# Side-chain swaps in a minibinder for a Bacillus cereus group redoxin domain-containing protein

Target: MDSILEGHRKFFRFPKSLDVGEYIENVYIDTMNTCKLHDILKKHLLILFYSTSCEGCLPSMEALDKFLTKDSSLNVLILIDTSPENFEYIKSTFEGRALVSLCNKDKMKKEFKVSGVPRTYFVNELGQVLYAEIGYQDNMFEDIITKFKCIIEY

Starting binder: MSLEEKLKKAVEELKNDNADSYFMIFLLIKKLVKETDKKEAIKIIEKTAKKYPKKFRKYLEKYLRLLRQ

The predicted pose of the binder on its target:
Amino acid sequence: MDSILEGHRKFFRFPKSLDVGEYIENVYIDTMNTCKLHDILKKHLLILFYSTSCEGCLPSMEALDKFLTKDSSLNVLILIDTSPENFEYIKSTFEGRALVSLCNKDKMKKEFKVSGVPRTYFVNELGQVLYAEIGYQDNMFEDIITKFKCIIEY
Amino acid sequence: MSLEEKLKKAVEELKNDNADSYFMIFLLIKKLVKETDKKEAIKIIEKTAKKYPKKFRKYLEKYLRLLRQ
């Protein structure tokens, strides 16, 4: 059903992302198609979408790095659009603390419903979104831990 | 090329307003601390910062404050 949005081009000016309660599809998370989202969910998964062409992603990545130095309870996936050189440094920085995979903007939009970065999803063992935010806010990761403590600690 | 030389190049690339350069500086500092220690990393970052105009030194000084804590 078509709706007309005043002052906008109808079909491409209204980005859609997953809302709380919706499900992330069981798609491949790696470029070689060897690992699906369900393979890494556990009881929860924190998913961060970044691009190194987006300055706003740096504060989120810095905060994530700092948080993960002190807290190992989160199961973390970083999906990032970046150059090969940056990617290897990011993998090295987060090795042992987060899984890092390349994800171009087209895959973010089509398979994860992510049109803008930084984007954060927190999902349960079924891939159901319990938290979804665009951008970065101070204490975001601490707030996620507090809100979902029962799921994270089970 | 040494991590110090890579850091200098990343700082120079800030002239081009390339967002990747901000990420590279962060990542190189993380690697520098890992490969040496906080105290030695601070010395290298200070040396690098003195070579550039104050506008670009500000990003290195952010990491110096964080490391000195």

All structures and binding changes here are computed predictions, not measurements.

## Leucine in place of Asp20, asparagine in place of Phe23, phenylalanine in place of Met24 and Leu27

If we make these swaps in the binder's second helix, do we lose predicted affinity?

Result: Yes, it falls sharply, and no reliable pose emerges. In the starting design, Asp20 hydrogen-bonds to target Thr52, Phe23 rests against target Thr52, Cys57, Leu58 and Met61, and Met24 and Leu27 meet target Tyr89. Polar asparagine probably suits that largely greasy Phe23 site poorly, though any swap could contribute.

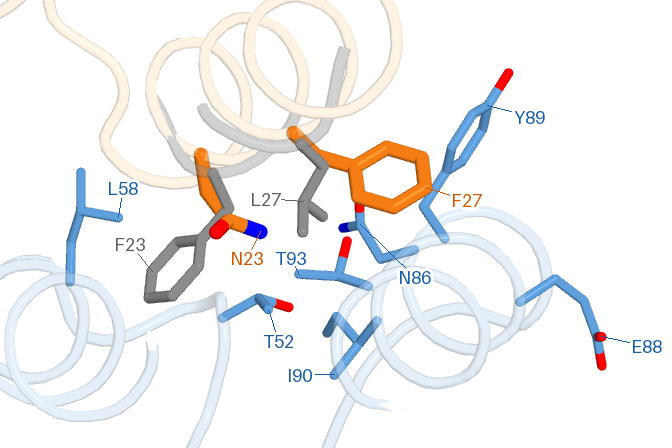
Asparagine in place of Phe23 and phenylalanine in place of Leu27, overlaid on the earlier pose near target Leu58 and Tyr89, with old side chains gray, new ones orange and target residues blue. Each close-up shows one of several predicted models, with close polar atoms joined by dashes; the description keeps to bonds found in a majority of the models.

## Glutamate in place of Asp20, histidine in place of Tyr59

Is this mutant predicted to bind more strongly?

Result: Yes, and it becomes the current lead. Glu20 keeps aspartate's hydrogen bonds to target Thr52, while position 59, in the fourth helix, has no stable target contact either way. The contacts leave the gain unexplained.

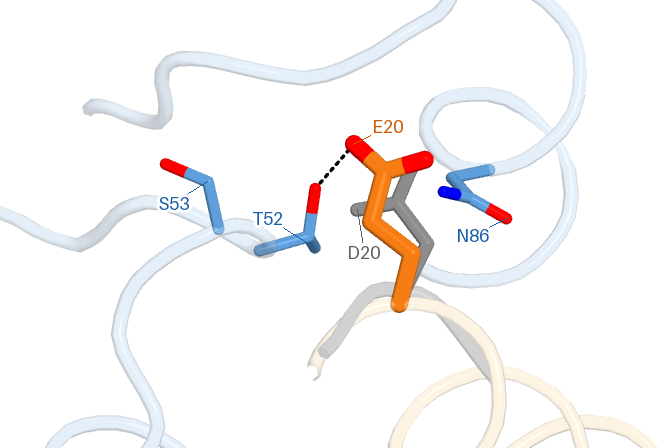
Glutamate in place of Asp20, near target Thr52.

## Phenylalanine in place of Leu3, leucine in place of Met24, glutamate in place of Lys34, arginine in place of Tyr63

Do these swaps raise, lower or preserve binding?

Result: They greatly lower predicted binding. Reversing Lys34's charge removes its salt bridge to target Glu95 and hydrogen bond to target Ser92, a plausible cost. Arg63 pairs with target Glu62, but binder Lys62 loses that same partner. Leu24 still meets target Tyr89, which position 3 no longer grazes.

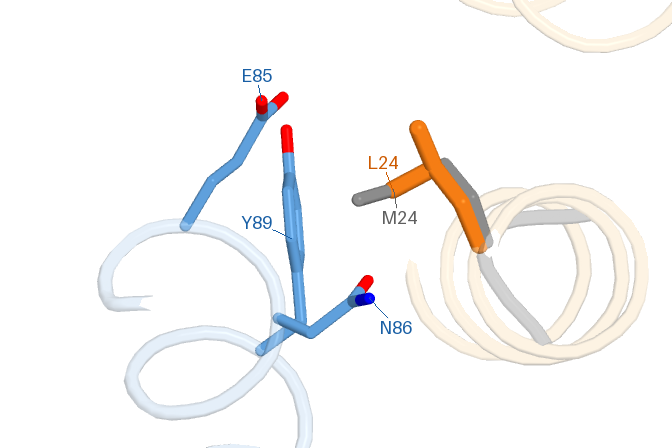
Leucine in place of Met24, near target Tyr89.

## Glutamine in place of Phe26 and Lys31, valine in place of Leu27, aspartate in place of Tyr63

Would this combination improve, impair or maintain binding?

Result: It is predicted to impair it severely, leaving no dependable pose. In the current lead, Phe26 covers target Leu58, Met61, Glu62 and Asp65, while Leu27 and Lys31 lie against target Tyr89. The swaps probably strip away nonpolar surface, and Asp63 puts an acid where tyrosine hydrogen-bonds to target Glu62.

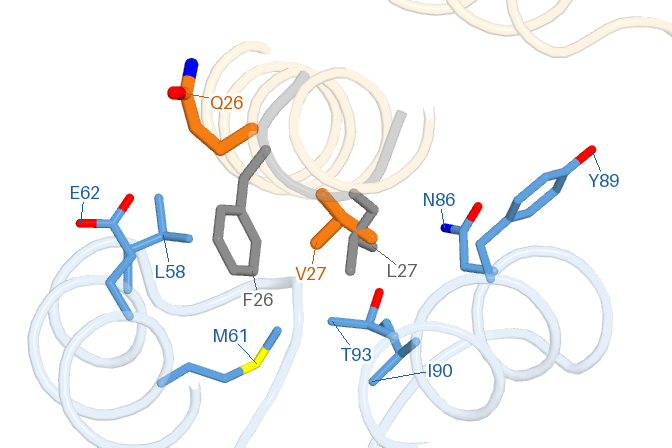
Valine in place of Leu27 and glutamine in place of Phe26, near target Met61 and Tyr89.

## Isoleucine in place of Ala19, aspartate in place of Glu20, tyrosine in place of Phe26, valine in place of Leu28

Is this mutant expected to keep, gain or lose binding?

Result: It is likely to lose binding. Asp20 lacks the backbone hydrogen bond to target Thr52, and Tyr26 trades contact with target Met61 for a hydrogen bond to target Asp65. Ile19 and Val28 keep their predecessors' partners. No single cause stands out.

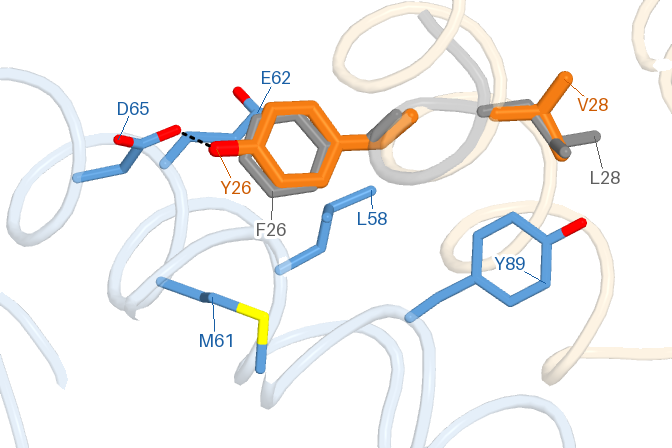
Tyrosine in place of Phe26 and valine in place of Leu28, near target Asp65 and Tyr89.

## Methionine in place of Tyr22, serine in place of Phe23, glutamine in place of Lys34, asparagine in place of Lys62

Do these swaps cost predicted affinity?

Result: Yes, heavily, and the model finds no convincing pose. Serine is probably too small and polar to fill Phe23's site, and the two lysines' neutral replacements cannot form salt bridges with target Glu95 and Glu62. Tyr22 only grazes target Leu58, so it has less to lose.

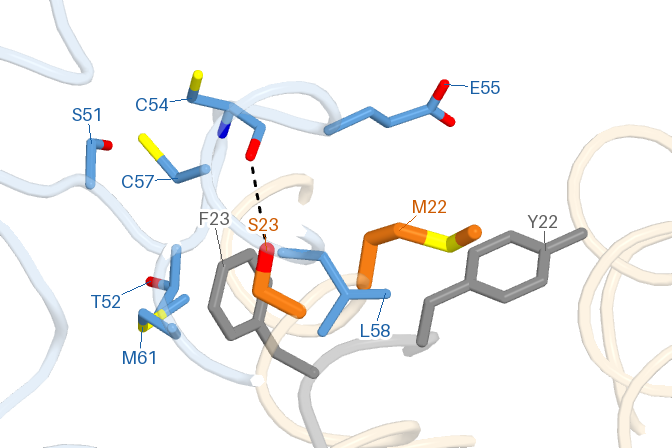
Serine in place of Phe23 and methionine in place of Tyr22, near target Cys57 and Leu58.

## Serine in place of Asn18, threonine in place of Ala19, valine in place of Leu28, glutamate in place of Leu66

Is stronger binding predicted for this mutant?

Result: Yes, and it takes over as the current lead. Thr19 adds target Cys54 to alanine's contacts with Ser53 and Glu55. Binder Glu66 forms a salt bridge with target Lys66, where leucine had no lasting partner. Either addition may help. Val28 still meets target Tyr89, and loop residue Ser18 stays off the interface.

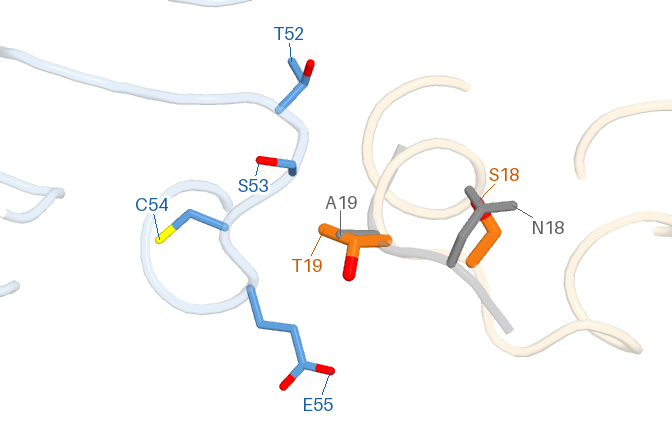
Threonine in place of Ala19 and serine in place of Asn18, near target Ser53, Cys54 and Glu55.

## Alanine in place of Phe23, threonine in place of Met24, glycine in place of Leu27, tyrosine in place of Lys30

Is binding raised, lowered or preserved?

Result: Predicted binding is much lower, and the binder docks differently. The three smaller residues abandon their nonpolar contacts. Tyr30 gives up lysine's salt bridge to target Asp65 and settles against target Leu58, Met61, Tyr89 and Ile90, apparently without compensating.

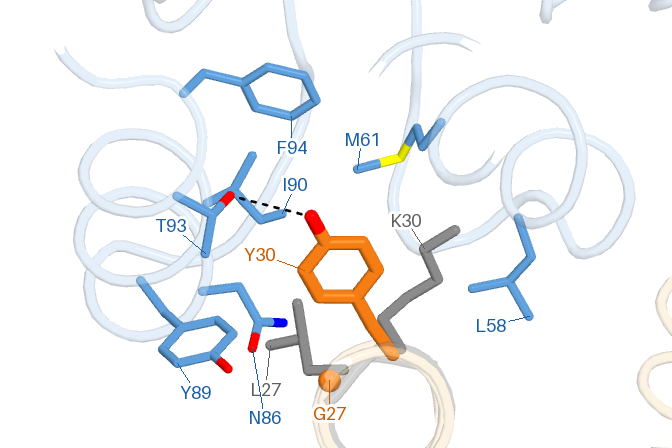
Tyrosine in place of Lys30 and glycine in place of Leu27, with the old binder overlaid on the new pose near target Met61 and Tyr89.

## Threonine in place of Leu3, alanine in place of Lys6, isoleucine in place of Leu27, asparagine in place of Glu66

Should we expect improved, impaired or unchanged binding?

Result: It is likely to be badly impaired. Ile27 keeps leucine's partners and adds target Thr93, but Ala6 and Asn66 forfeit salt bridges to target Glu85 and Lys66. Binder Lys34 also loses target Glu95, and Thr3 has no stable contact. The combined loss of charge pairs may be responsible.

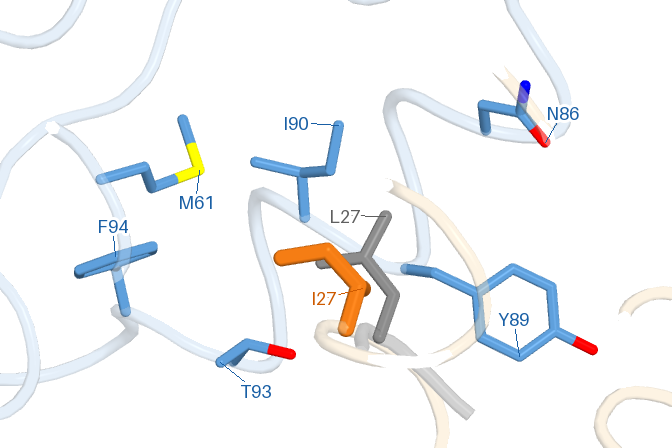
Isoleucine in place of Leu27, near target Tyr89, Ile90 and Thr93.

## Leucine in place of Thr19 and Phe23, glutamine in place of Glu20, phenylalanine in place of Val28

Will this mutant keep, gain or lose binding?

Result: It is predicted to lose binding. Leu19 drops target Ser53 and Cys54, Gln20 loses the hydrogen bond to target Thr52, and Leu23 misses target Cys57 and Leu58. Phe28 still meets only target Tyr89. The hold on the target's loop at Thr52 appears to loosen.

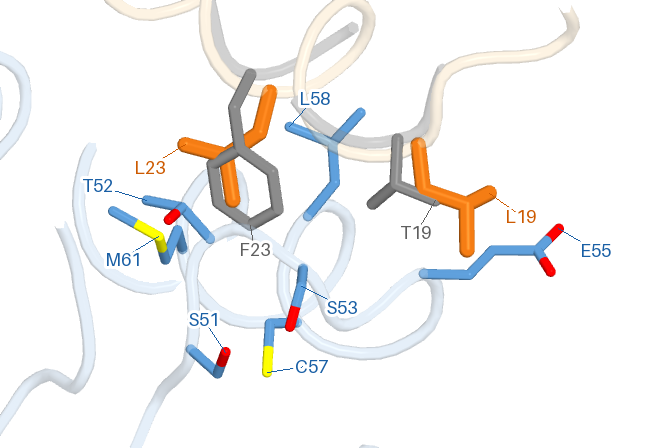
Leucine in place of Phe23 and Thr19, near target Thr52, Ser53 and Leu58.

## Alanine in place of Ser21 and Ile45, lysine in place of Tyr22, valine in place of Leu60

If we make these swaps, does predicted affinity fall?

Result: No, it rises, making this the current lead. Tyr22 merely brushes target Leu58, whereas Lys22 forms a salt bridge with target Glu55. That is the likeliest explanation, although the other three swaps, which lack stable target contacts, could act through the binder's fold.

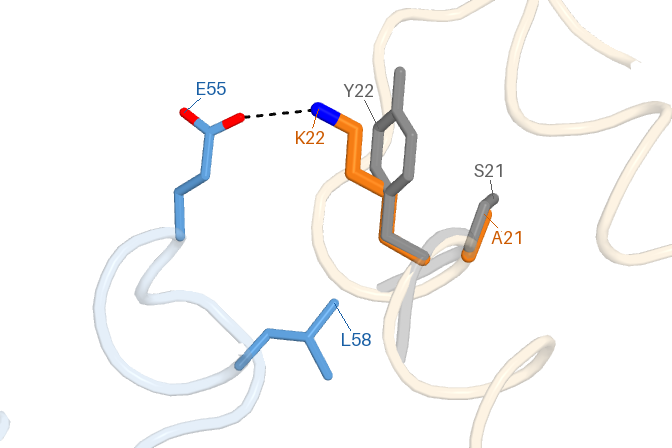
Lysine in place of Tyr22 and alanine in place of Ser21, near target Glu55 and Leu58.

## Tyrosine in place of Glu20, phenylalanine in place of Leu27, arginine in place of Lys31, tryptophan in place of Lys62

Is this mutant predicted to bind more tightly?

Result: No, far more weakly. Tyr20 leaves target Thr52, and Trp62 loses the salt bridge to target Glu62. Arg31 stays on target Tyr89. Phe27 touches more of the target, including Met61, but binder Phe26 loses that residue, suggesting that the rings crowd each other.

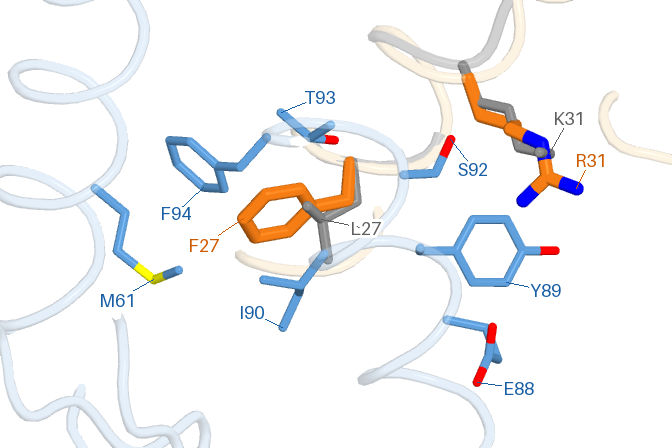
Phenylalanine in place of Leu27 and arginine in place of Lys31, near target Met61 and Tyr89.

## Tyrosine in place of Glu20, arginine in place of Lys22, tryptophan in place of Lys31, phenylalanine in place of Tyr63

Does this set raise, lower or preserve binding?

Result: It lowers predicted binding substantially. Arg22 and Trp31 keep the lysines' partners, but Tyr20 again leaves target Thr52, turning toward target Ser83 and Asn86. Phe63 lacks the hydroxyl that bonds to target Glu62. Both polar losses probably matter.

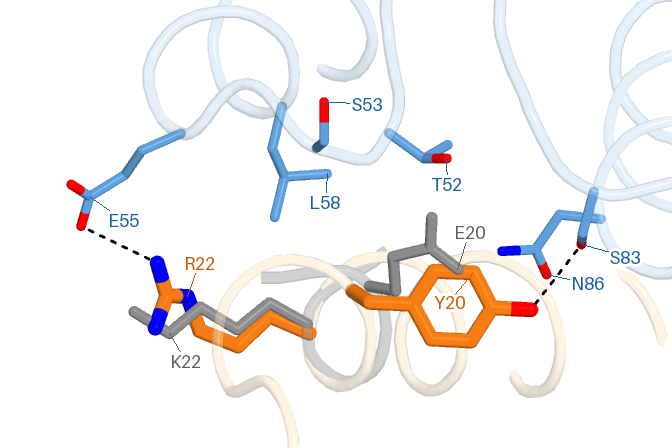
Tyrosine in place of Glu20 and arginine in place of Lys22, near target Thr52, Glu55 and Asn86.

## Glutamate in place of Lys8, aspartate in place of Glu20, tyrosine in place of Phe26, arginine in place of Lys31

Would these swaps improve, impair or maintain binding?

Result: They likely maintain it, and the current lead stays. Asp20 holds target Thr52, and Tyr26 hydrogen-bonds to target Asp65 while retaining target Met61. Arg31 gains a salt bridge to target Glu88, perhaps offsetting the one binder Lys34 loses. Glu8 stays off the interface. Asp20 and Tyr26 are thus tolerable here, casting some suspicion on Ile19 in their earlier mutant.

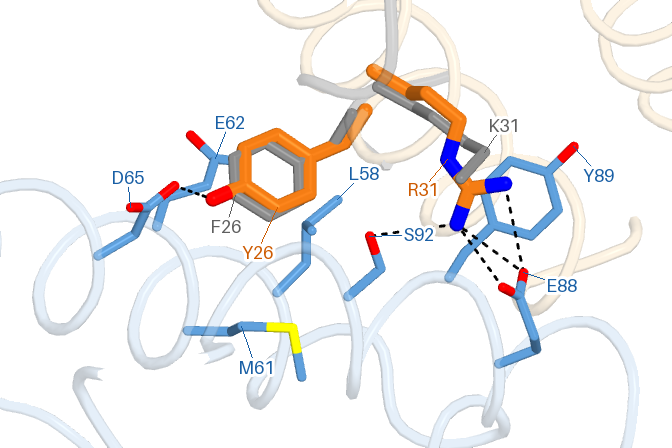
Tyrosine in place of Phe26 and arginine in place of Lys31, near target Asp65 and Glu88.

## Histidine in place of Glu20 and Tyr63, valine in place of Phe23, asparagine in place of Lys62

Is binding expected to be kept, gained or lost?

Result: A large loss is predicted. His20 lets go of target Thr52, and the smaller Val23 misses target Cys57. Target Glu62 loses both its salt bridge and its hydrogen bond to the binder's fourth helix. The damage is probably shared.

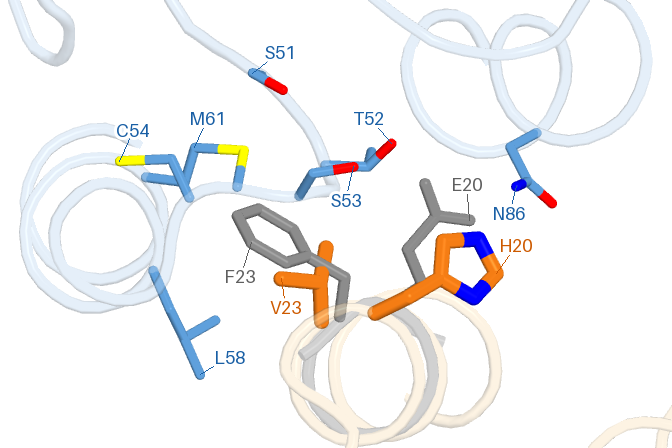
Valine in place of Phe23 and histidine in place of Glu20, near target Thr52 and Asn86.

## Lysine in place of Glu20, aspartate in place of Phe26

Do we lose predicted affinity with this pair?

Result: Yes, drastically, with no trustworthy pose. Aspartate would put negative charge beside target Glu62 and Asp65 while uncovering target Leu58 and Met61. Lysine cannot accept hydrogen bonds as glutamate's carboxylate can, so either swap could be at fault.

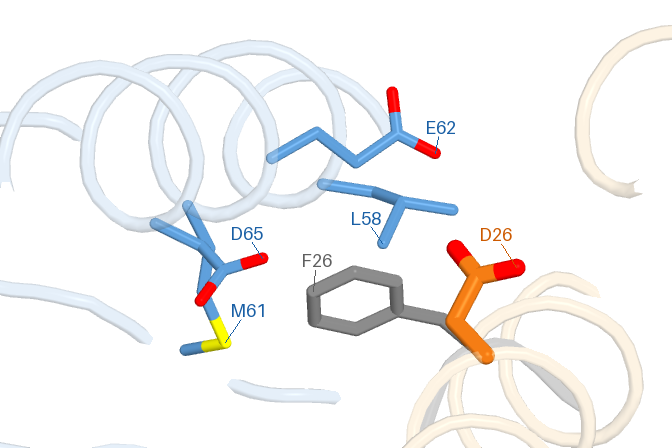
Aspartate in place of Phe26, overlaid on the earlier pose near target Glu62 and Asp65.

## Aspartate in place of Glu20, arginine in place of Lys31

Is this mutant predicted to bind more strongly?

Result: No, it appears comparable, and the current lead remains. Both swaps conserve charge and contacts: Asp20 hydrogen-bonds to target Thr52 and Asn86, and Arg31 lies against target Tyr89. Either acid seems adequate at position 20.

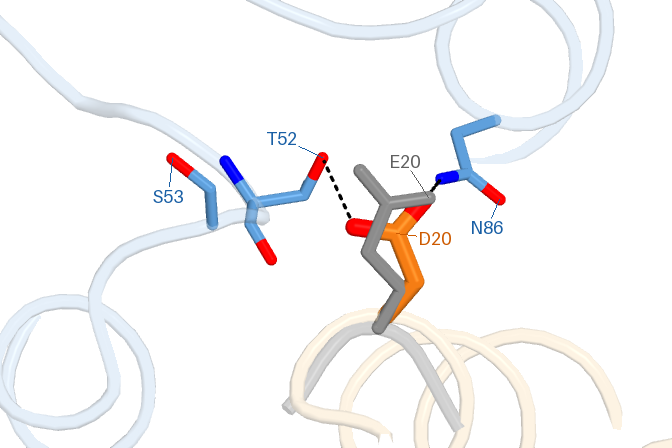
Aspartate in place of Glu20, near target Thr52 and Asn86.

## Lysine in place of Glu20, histidine in place of Phe26

Does this pair raise, lower or preserve binding?

Result: Predicted binding drops steeply, and the pose is unresolved. Histidine keeps a ring, but a smaller, more polar one that may cover target Leu58 and Met61 poorly. Lys20, shared with the Asp26 mutant, could also explain both losses.

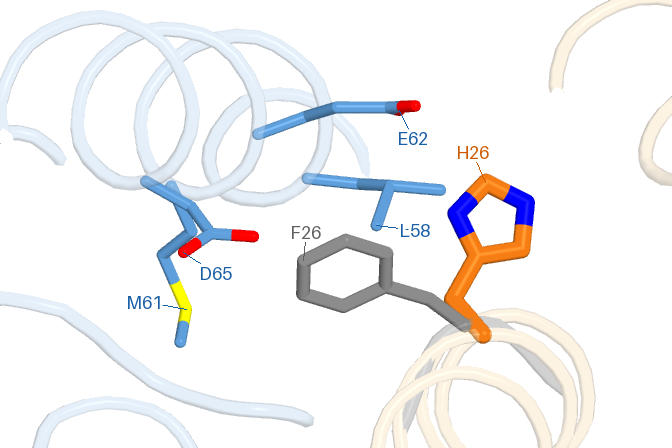
Histidine in place of Phe26, near target Leu58 and Met61.

## Tyrosine in place of Met24, leucine in place of Tyr63

Is binding likely to be improved, impaired or maintained?

Result: It is predicted to be impaired. Tyr24 stays on target Tyr89 and adds a hydrogen bond to target Glu85, but binder Glu20 slips off target Thr52. Leu63 cannot hydrogen-bond to target Glu62. These losses apparently outweigh the new bond.

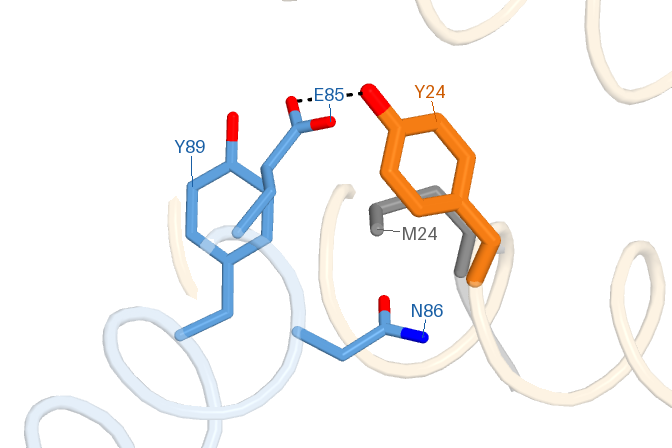
Tyrosine in place of Met24, near target Glu85 and Tyr89.

## What the target wants from a binder

The best design is the mutant that introduces Lys22, with a confidently modelled interface and predicted binding far above the start. It carries Ser18, Thr19, Glu20, Ala21, Lys22, Val28, Ala45, His59, Val60 and Glu66.

Final binder: MSLEEKLKKAVEELKNDSTEAKFMIFLVIKKLVKETDKKEAIKIAEKTAKKYPKKFRKHVEKYLRELRQ

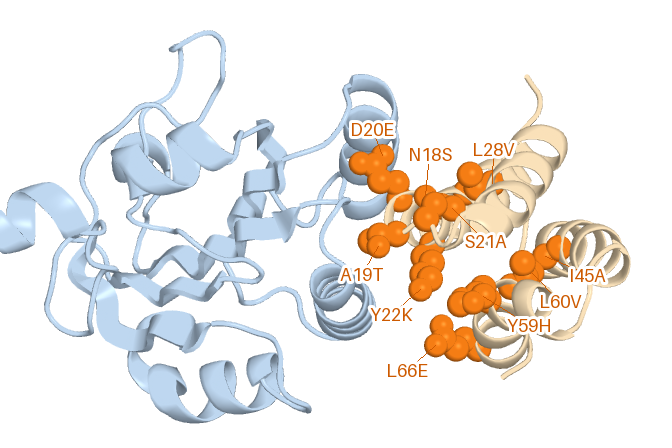
The final complex, with the target pale blue, the binder pale orange and changed side chains as orange spheres.

Every mutant combines swaps, so individual preferences are inferred. The predictions favor a nonpolar center on the binder's second helix: Phe23 against target Cys57, Leu58 and Met61, phenylalanine or possibly tyrosine at 26, and Met24 and Leu27 against target Tyr89. At the target's Thr52 loop, they favor threonine at 19 and an acid at 20.

Around this center, they favor complementary charges. Binder lysines 6, 22, 30, 34 and 62 pair with target Glu85, Glu55, Asp65, Glu95 and Glu62, respectively. Binder Glu66 pairs with target Lys66, and Tyr63 hydrogen-bonds to target Glu62. Position 31 accepts lysine or arginine.

The predictions argue against shrinking Phe23, replacing Leu27 or Tyr63, putting small polar residues at 26, removing the acid at 20, or giving up several salt bridges together.